# Antibody Fv design against ribosomal protein uS11

The starting design was an antibody Fv modelled against small ribosomal subunit protein uS11, with its heavy chain on the target's strands and an adjoining loop, and its light chain near the N-terminus.

Starting design: VH: QVQLVQSGAEVKKPGASVKVSCKASGYTITNHLMNWMRQAPGQGLEWMGWIKGLDGKTTYADKFQGRVTFTLDTSISTAYMELSRLRSDDTAVYYCAREMPRNGADAFAYWGQGTLVTVSS VL: DVVMTQSPLSLPVTLGQPASISCRSSQSLLDDDGRNYLHWYLQKPGQSPQLLIYLASKRASGVPDRFSGSGSGTDFTLKISRVEAEDVGVYYCMQGVDEPYTFGQGTKLEIK

Target: MKLYKKRGIIYIHSTFNNTISTLTDVFGNTIVWYSAGILGYKGPKKSTSLASQLISEKITISILKNNIKVVDIYIKGLGLGKETTLRIINNSGIFIRSITDITPIPHNGCRKKKKRRV

Backbone model:
Amino acid sequence: MKLYKKRGIIYIHSTFNNTISTLTDVFGNTIVWYSAGILGYKGPKKSTSLASQLISEKITISILKNNIKVVDIYIKGLGLGKETTLRIINNSGIFIRSITDITPIPHNGCRKKKKRRV
Amino acid sequence: QVQLVQSGAEVKKPGASVKVSCKASGYTITNHLMNWMRQAPGQGLEWMGWIKGLDGKTTYADKFQGRVTFTLDTSISTAYMELSRLRSDDTAVYYCAREMPRNGADAFAYWGQGTLVTVSS
Amino acid sequence: DVVMTQSPLSLPVTLGQPASISCRSSQSLLDDDGRNYLHWYLQKPGQSPQLLIYLASKRASGVPDRFSGSGSGTDFTLKISRVEAEDVGVYYCMQGVDEPYTFGQGTKLEIK
């Protein structure tokens, strides 16, 4: 019958020192976010796949708590733990509709007027 | 950028099967759904279902359930649609299509060029 | 299944004049997220369909601003402010709210 369900967006942003996952509604309004630092992770090794696993579990609980059934996932940066994140979310009964890499800025940032000194 | 290139036209007899390929480039095929539509000559468009690139899960429109199979070969970025027990009213142009990249909409932004399948005795 | 009904089915138009195509659905396409899952496609002669408008009113990339979409719920309209020769083809509306996804019958736009 009707298959559509409540939708959400997950942004996964990995930096050298941290991974942040953010759940939003379809308009981009933040519902919740988690980072490795806030979850008590320390040191470079602990911010790898183990950090991604914990963050993904917390995000998954929040998705289910908000009765969200379908997600689009946007990945920015290094993408550490991407496979683990996708596996955890998919195995929880949440339908992953799409995955998009939104790595760095295509416009503005590289148009800065520099070296006008000839 | 995103490009879907389908296999060539086919002529089949009633009762045979056909397998149409759709080669994807410009994106990672496992990150999106691949949808299939068909269009009989002089007729409108009809959605047949999708295959989920991530795990191979499929959904078929009830009309095609039991006769259609979607598969993926991710090593060559290619989706396949196989339709069995062909009838003359299966004569159509078959399309693969992918959803647009943002806003969570199920609009089909990218289409293959179409594959004519003719079923005649 | 959601039935999509287009009107008119044939639309002869003089170059430079406006055109309007209606699409009606048997169920509301307005989702709980406040968005109307109604999309418009143009199939030019001998070509695959191309997305024109998504979510009732948003123009797809590269679509000229002479194309606009409006409506909500069950009644939707595609407008072309000034028809050009390249606009010839068959226009389809599609609902994306409930599977199976369904299309209108098509509206064939021709230059008179």

All structures and outcomes here were predicted computationally, and none was checked by experiment. Binder residues carry H: (heavy) or L: (light), target residues have no prefix, and numbering is sequential along each chain.

H:L33, H:W50 and H:K52 gathered around F95, H:L54 lay against N90 and I96, and H:N31 paired its backbone with I99. R7 engaged both chains, through a salt bridge with H:D106 and a hydrogen bond with L:Y37. CDR-L1 also covered Y4, V26 and F27. Each round started from, and was compared with, the best design so far, called the parent.

1. The H:P101A + H:G104H variant, modelled with the target, was seemingly a stronger binder and became the parent. In CDR-H3, the proline had only grazed Y74 and T100, whereas alanine made a backbone hydrogen bond to Y74. The glycine had offered a backbone hydrogen bond to R7; histidine instead rested against I9, D72 and Y74 and hydrogen-bonded to D72. A polar ring plausibly suited this partly greasy, partly charged patch, though either replacement could have supplied the gain.

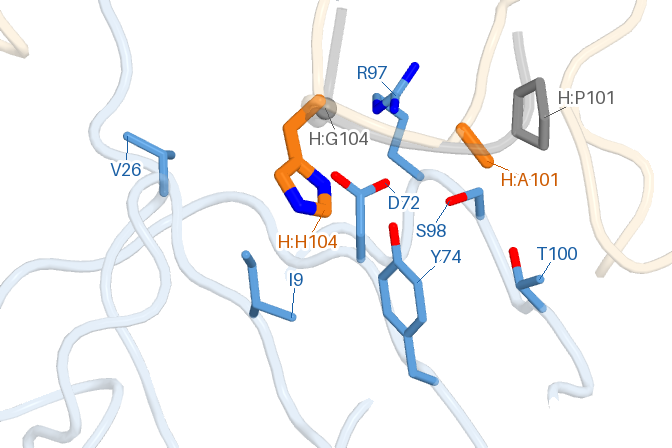
H:G104H and H:P101A near I9, D72 and Y74, with old side chains in gray, new ones in orange and target residues in blue. Each close-up shows one of several predicted models, with close polar atoms joined by dashes; the text follows the consensus of the predictions, so the two can differ.

2. In simulations, H:K52R + H:H104G was predicted to bind less favorably than the parent. The arginine in CDR-H2 kept the contact with F95 and added a hydrogen bond to N90, while glycine gave up the histidine's hold on I9, D72 and Y74. Losing the ring was the likelier cause, although it was not isolated.

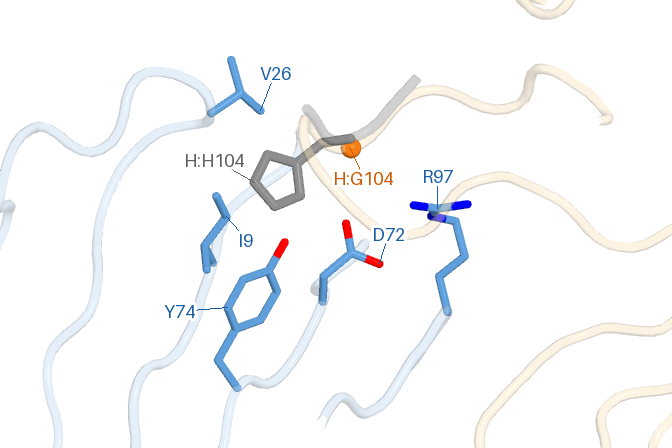
H:H104G beside I9, D72 and Y74.

3. The H:L33F + H:L54V change seemed to hurt predicted binding badly. The leucines, in CDR-H1 and CDR-H2, had lain against F95 and I96 respectively, and the variant could not be placed reliably. Both replacements were hydrophobic, which suggested that size and shape mattered on this loop.

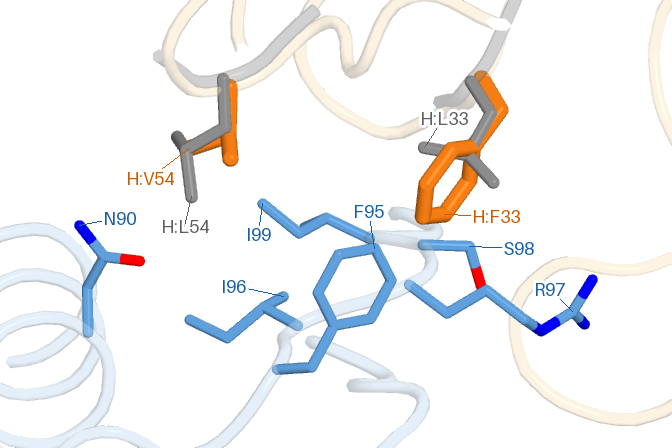
H:L33F and H:L54V laid onto the parent's pose, near N90, F95 and I96.

4. Under H:N31L + H:H32Y + H:R102Y + H:D106E, computed binding was far worse. H:N31 had paired with I99 and H:D106 had bridged R7 and R97, while the other two residues made only glancing contact. Glutamate's extra length may have misplaced the charge, but no trustworthy pose emerged to show it.

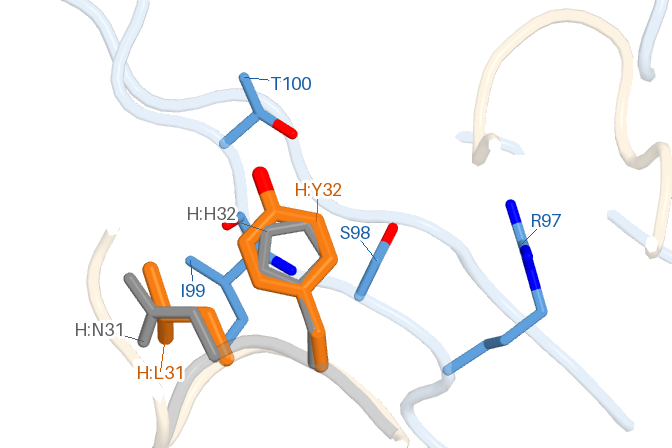
H:N31L and H:H32Y overlaid on the parent's pose, beside R97, S98, I99 and T100.

5. A quick pass on L:D31I + L:R35Q predicted weaker binding. In CDR-L1, isoleucine settled against Y4, which the aspartate had only brushed. Glutamine removed a positive charge close to R7 but surrendered most of the arginine's packing on V26 and F27. The hydrogen bond from L:Y37 to R7 also went, though the H:H104 backbone gained one. The lost contacts may have outweighed any relief from repulsion.

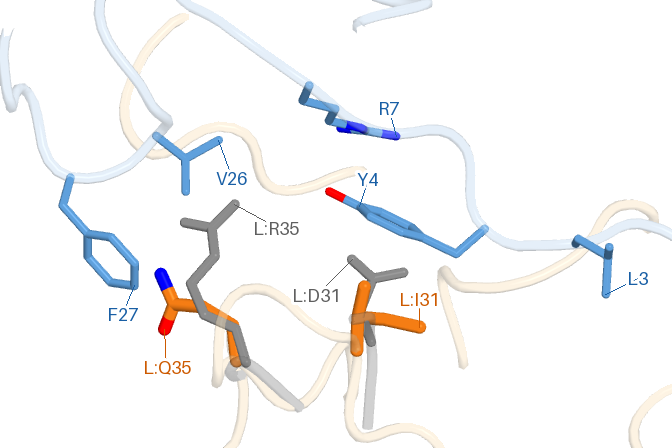
L:D31I and L:R35Q with Y4, R7, V26 and F27.

6. The H:L33A + H:D106N + L:V97I + L:E99Q variant was modelled as a much weaker binder, with no dependable placement. In the parent, these residues had respectively touched F95, bridged R7 and R97, leaned on Y4, and skimmed M1 and K2. Shrinking the leucine and neutralizing the bridging aspartate were both plausible causes.

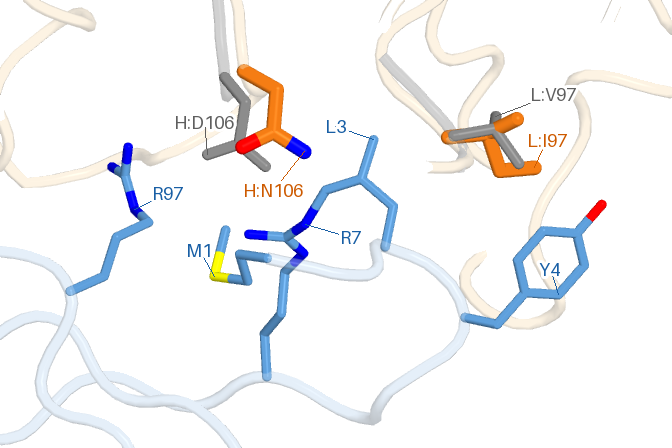
L:V97I and H:D106N laid onto the parent's pose, near Y4, R7 and R97.

7. From the simulations, H:L54D + L:G96D + L:D98N + L:Y101R was expected to bind far less favorably than the parent, and its position was uncertain. It put a charge where H:L54 had met hydrophobic I96 and removed the charge with which L:D98 had paired with K2. The other two CDR-L3 positions had lacked steady target contact, though new charges there could have disturbed the loop.

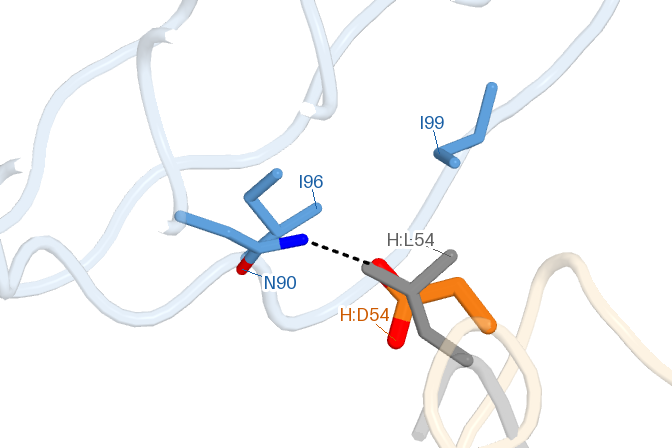
H:L54D near N90, I96 and I99.

8. The H:N31S + H:A101Y + L:Y37F + L:D98S change seemed to hurt modelled binding. H:S31 kept the backbone pairing with I99, and H:Y101 traded the hydrogen bond to Y74 for packing on T100. L:F37 stayed against R7 without a hydrogen bond, and L:S98 lost the salt bridge to K2. Among other shifts, H:L33 left F95 and H:E99 approached the like-charged D72, so the cost may have been spread widely.

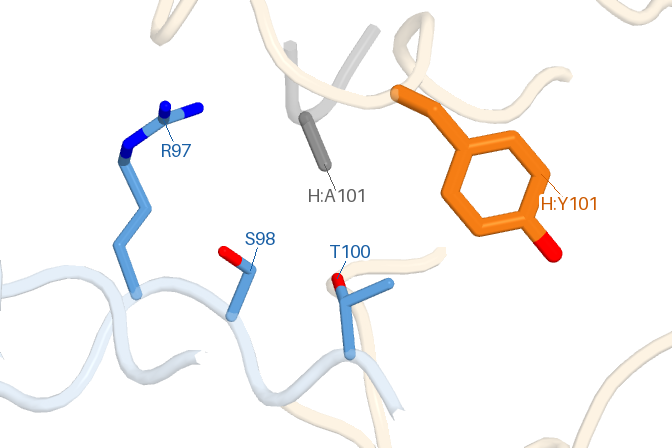
H:A101Y beside R97, S98 and T100.

9. Under H:L54I + L:R35V, predicted binding was much worse, and no clear pose formed. The leucine had contacted I96, and the arginine had stretched across V26 and F27. Side chains that branch close to the backbone may have lacked the shape or reach for these contacts.

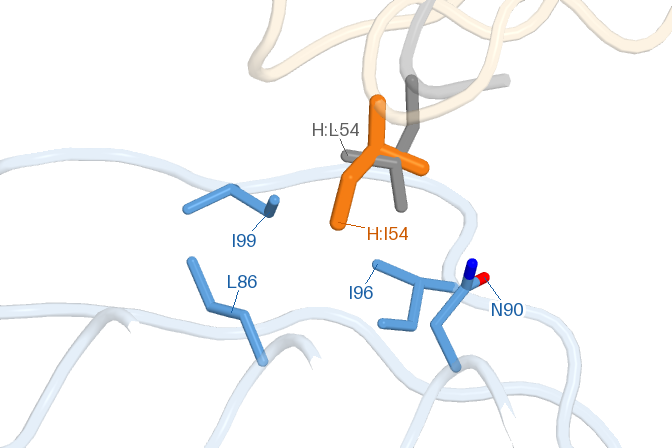
H:L54I among L86, N90, I96 and I99.

10. A quick pass on L:S28R + L:D33W predicted about the same binding, so the parent stayed. The serine had grazed Y4, and arginine found no steady partner. Tryptophan lay on K6 and F27 where the aspartate had met V26, and H:H104 gained a backbone hydrogen bond to R7. The larger ring apparently exchanged one contact for others of similar worth.

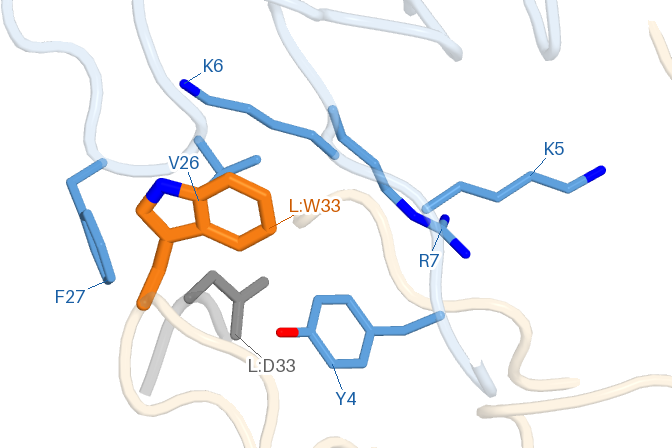
L:D33W near K6, V26 and F27.

11. The L:V97F + L:Y101L variant, modelled with the target, was seemingly no different as a binder and was not kept. Phenylalanine sat against Y4 as valine had, and neither residue at light position 101 held the target steadily. H:K52 gained contact with I96 and H:D55 a hydrogen bond to N90, without evident benefit.

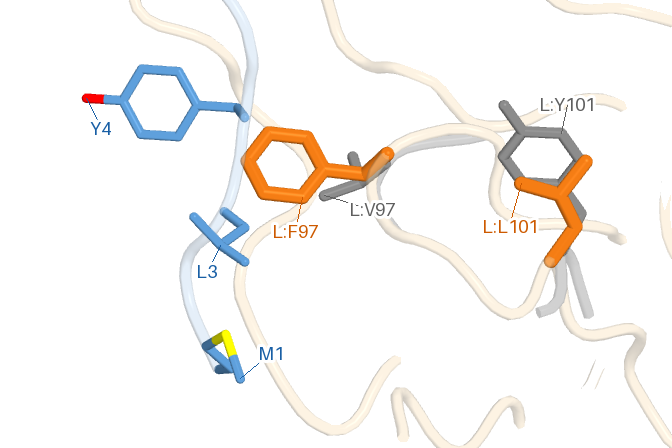
L:V97F and L:Y101L with M1, L3 and Y4.

12. In simulations, H:N31D + L:R35K was predicted to bind far less favorably than the parent. The asparagine had paired with I99 and the arginine had covered V26 and F27, but the variant gave no reliable complex. Both replacements were conservative, and the contacts did not explain so large a loss.

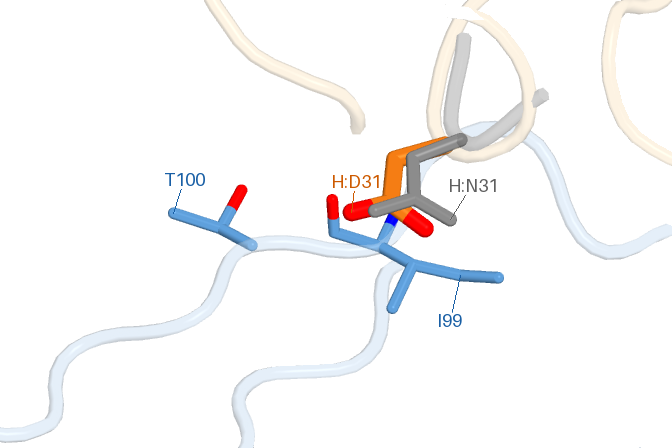
H:N31D overlaid on the parent's pose, beside I99 and T100.

13. The H:W50K + L:E99F change seemed to hurt computed binding severely and left the pose unresolved. The tryptophan had rested against F95, whereas the CDR-L3 glutamate had scarcely reached M1 and K2. Exchanging a broad aromatic face for a flexible, charged chain beside F95 was the more likely cause.

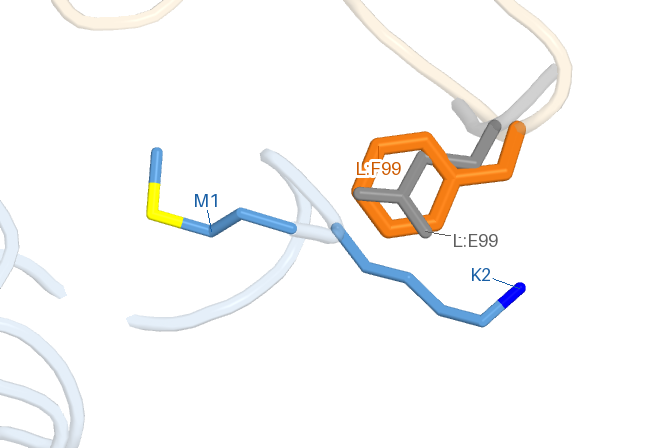
L:E99F laid onto the parent's pose, near M1 and K2.

14. Under H:L54N + H:H104W + L:R35V + L:V97I, predicted binding was far worse, with no convincing placement. The replaced residues had respectively contacted I96, the patch around D72, the V26 and F27 pair, and Y4. No single replacement could be blamed.

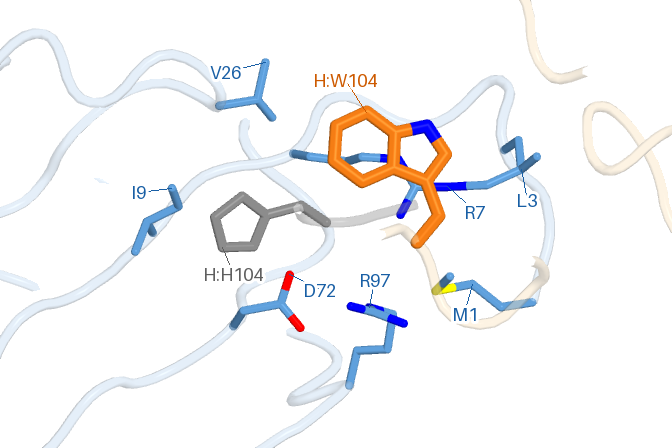
H:H104W overlaid on the parent's pose, near R7, I9, D72 and R97.

15. A quick pass on L:D31I + L:Y37F predicted stronger binding, and this became the parent. Isoleucine again closed up against Y4, and phenylalanine joined it there, giving up the tyrosine's contacts with R7. L:R35 gained a hydrogen bond to Y4 and L:D33 moved from V26 to F27, while L:V97 left Y4 and H:D106 lost its bridge to R97. Enclosing Y4 may have outweighed those losses. Each replacement had appeared in a losing variant (rounds 5 and 8), so the accompanying changes evidently mattered.

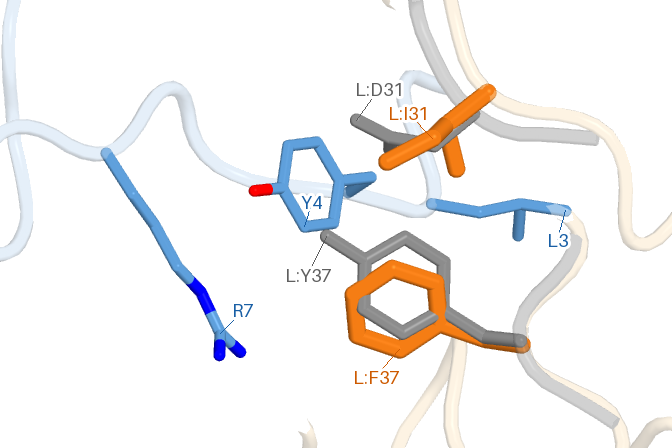
L:D31I and L:Y37F with L3, Y4 and R7.

16. The H:N103G + L:I31D + L:F37N + L:D98E variant was modelled as a stronger binder and was kept. The restored L:D31 stayed against Y4, L:N37 lost that contact, and L:E98 only skimmed K2 and L3, where the aspartate had rested on L3. Heavy position 103 had no steady contact before or after. The gains lay elsewhere: H:H32 hydrogen-bonded to the I99 backbone, H:D106 regained R97 and L:D32 met K6, although L:D33 left F27. The replaced residues' own contacts did not explain the improvement; the loops may have settled differently.

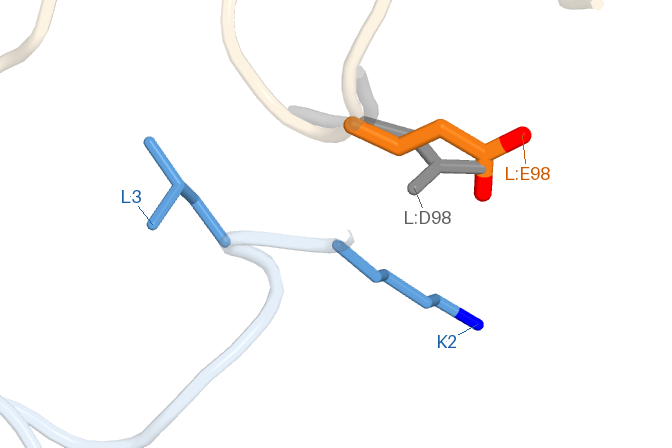
L:D98E beside K2 and L3.

The round 16 design was the best overall and was predicted to bind far better than the start. It carried H:P101A + H:N103G + H:G104H + L:Y37N + L:D98E, and its interface was modelled with confidence.

Final design: VH: QVQLVQSGAEVKKPGASVKVSCKASGYTITNHLMNWMRQAPGQGLEWMGWIKGLDGKTTYADKFQGRVTFTLDTSISTAYMELSRLRSDDTAVYYCAREMARGHADAFAYWGQGTLVTVSS VL: DVVMTQSPLSLPVTLGQPASISCRSSQSLLDDDGRNNLHWYLQKPGQSPQLLIYLASKRASGVPDRFSGSGSGTDFTLKISRVEAEDVGVYYCMQGVEEPYTFGQGTKLEIK

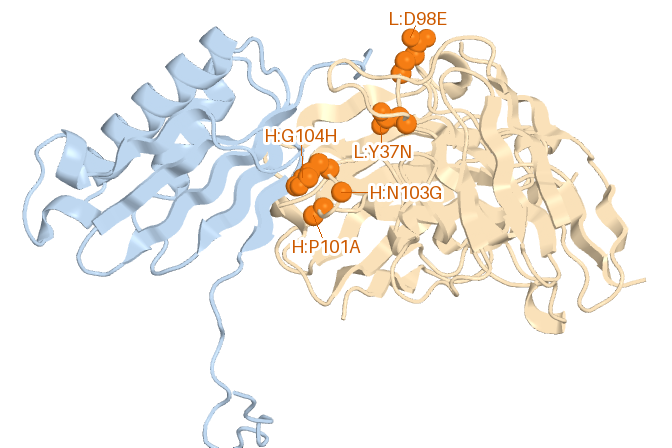
The whole final complex, with the target in pale blue, the binder in pale orange and side chains that differ from the start as orange spheres.

On the target's strands, the predictions favored a small residue at heavy position 101, a polar ring (H:H104) against I9, D72 and Y74, and a short acid (H:D106) bridging R7 and R97. H:E99 and the CDR-H3 backbone also held R97, while H:N31 and H:H32 hydrogen-bonded to the I99 backbone. Around F95 and I96, they favored the original packing from H:L33, H:W50, H:K52 and H:L54.

On the light chain, they favored the long L:R35 across V26 and F27, despite nearby R7, and CDR-L1 aspartates against Y4 and K6. Light positions 31, 33, 37 and 97 tolerated different side chains in some combinations, though extra bulk at 33 or 97 brought no predicted gain.

The predictions argued against reshaping the two leucines, replacing hydrophobic partners of F95 and I96 with charges, or altering H:N31, H:H104, H:D106 or L:R35, even conservatively. Every round changed several residues, so these preferences rested on combinations rather than isolated replacements.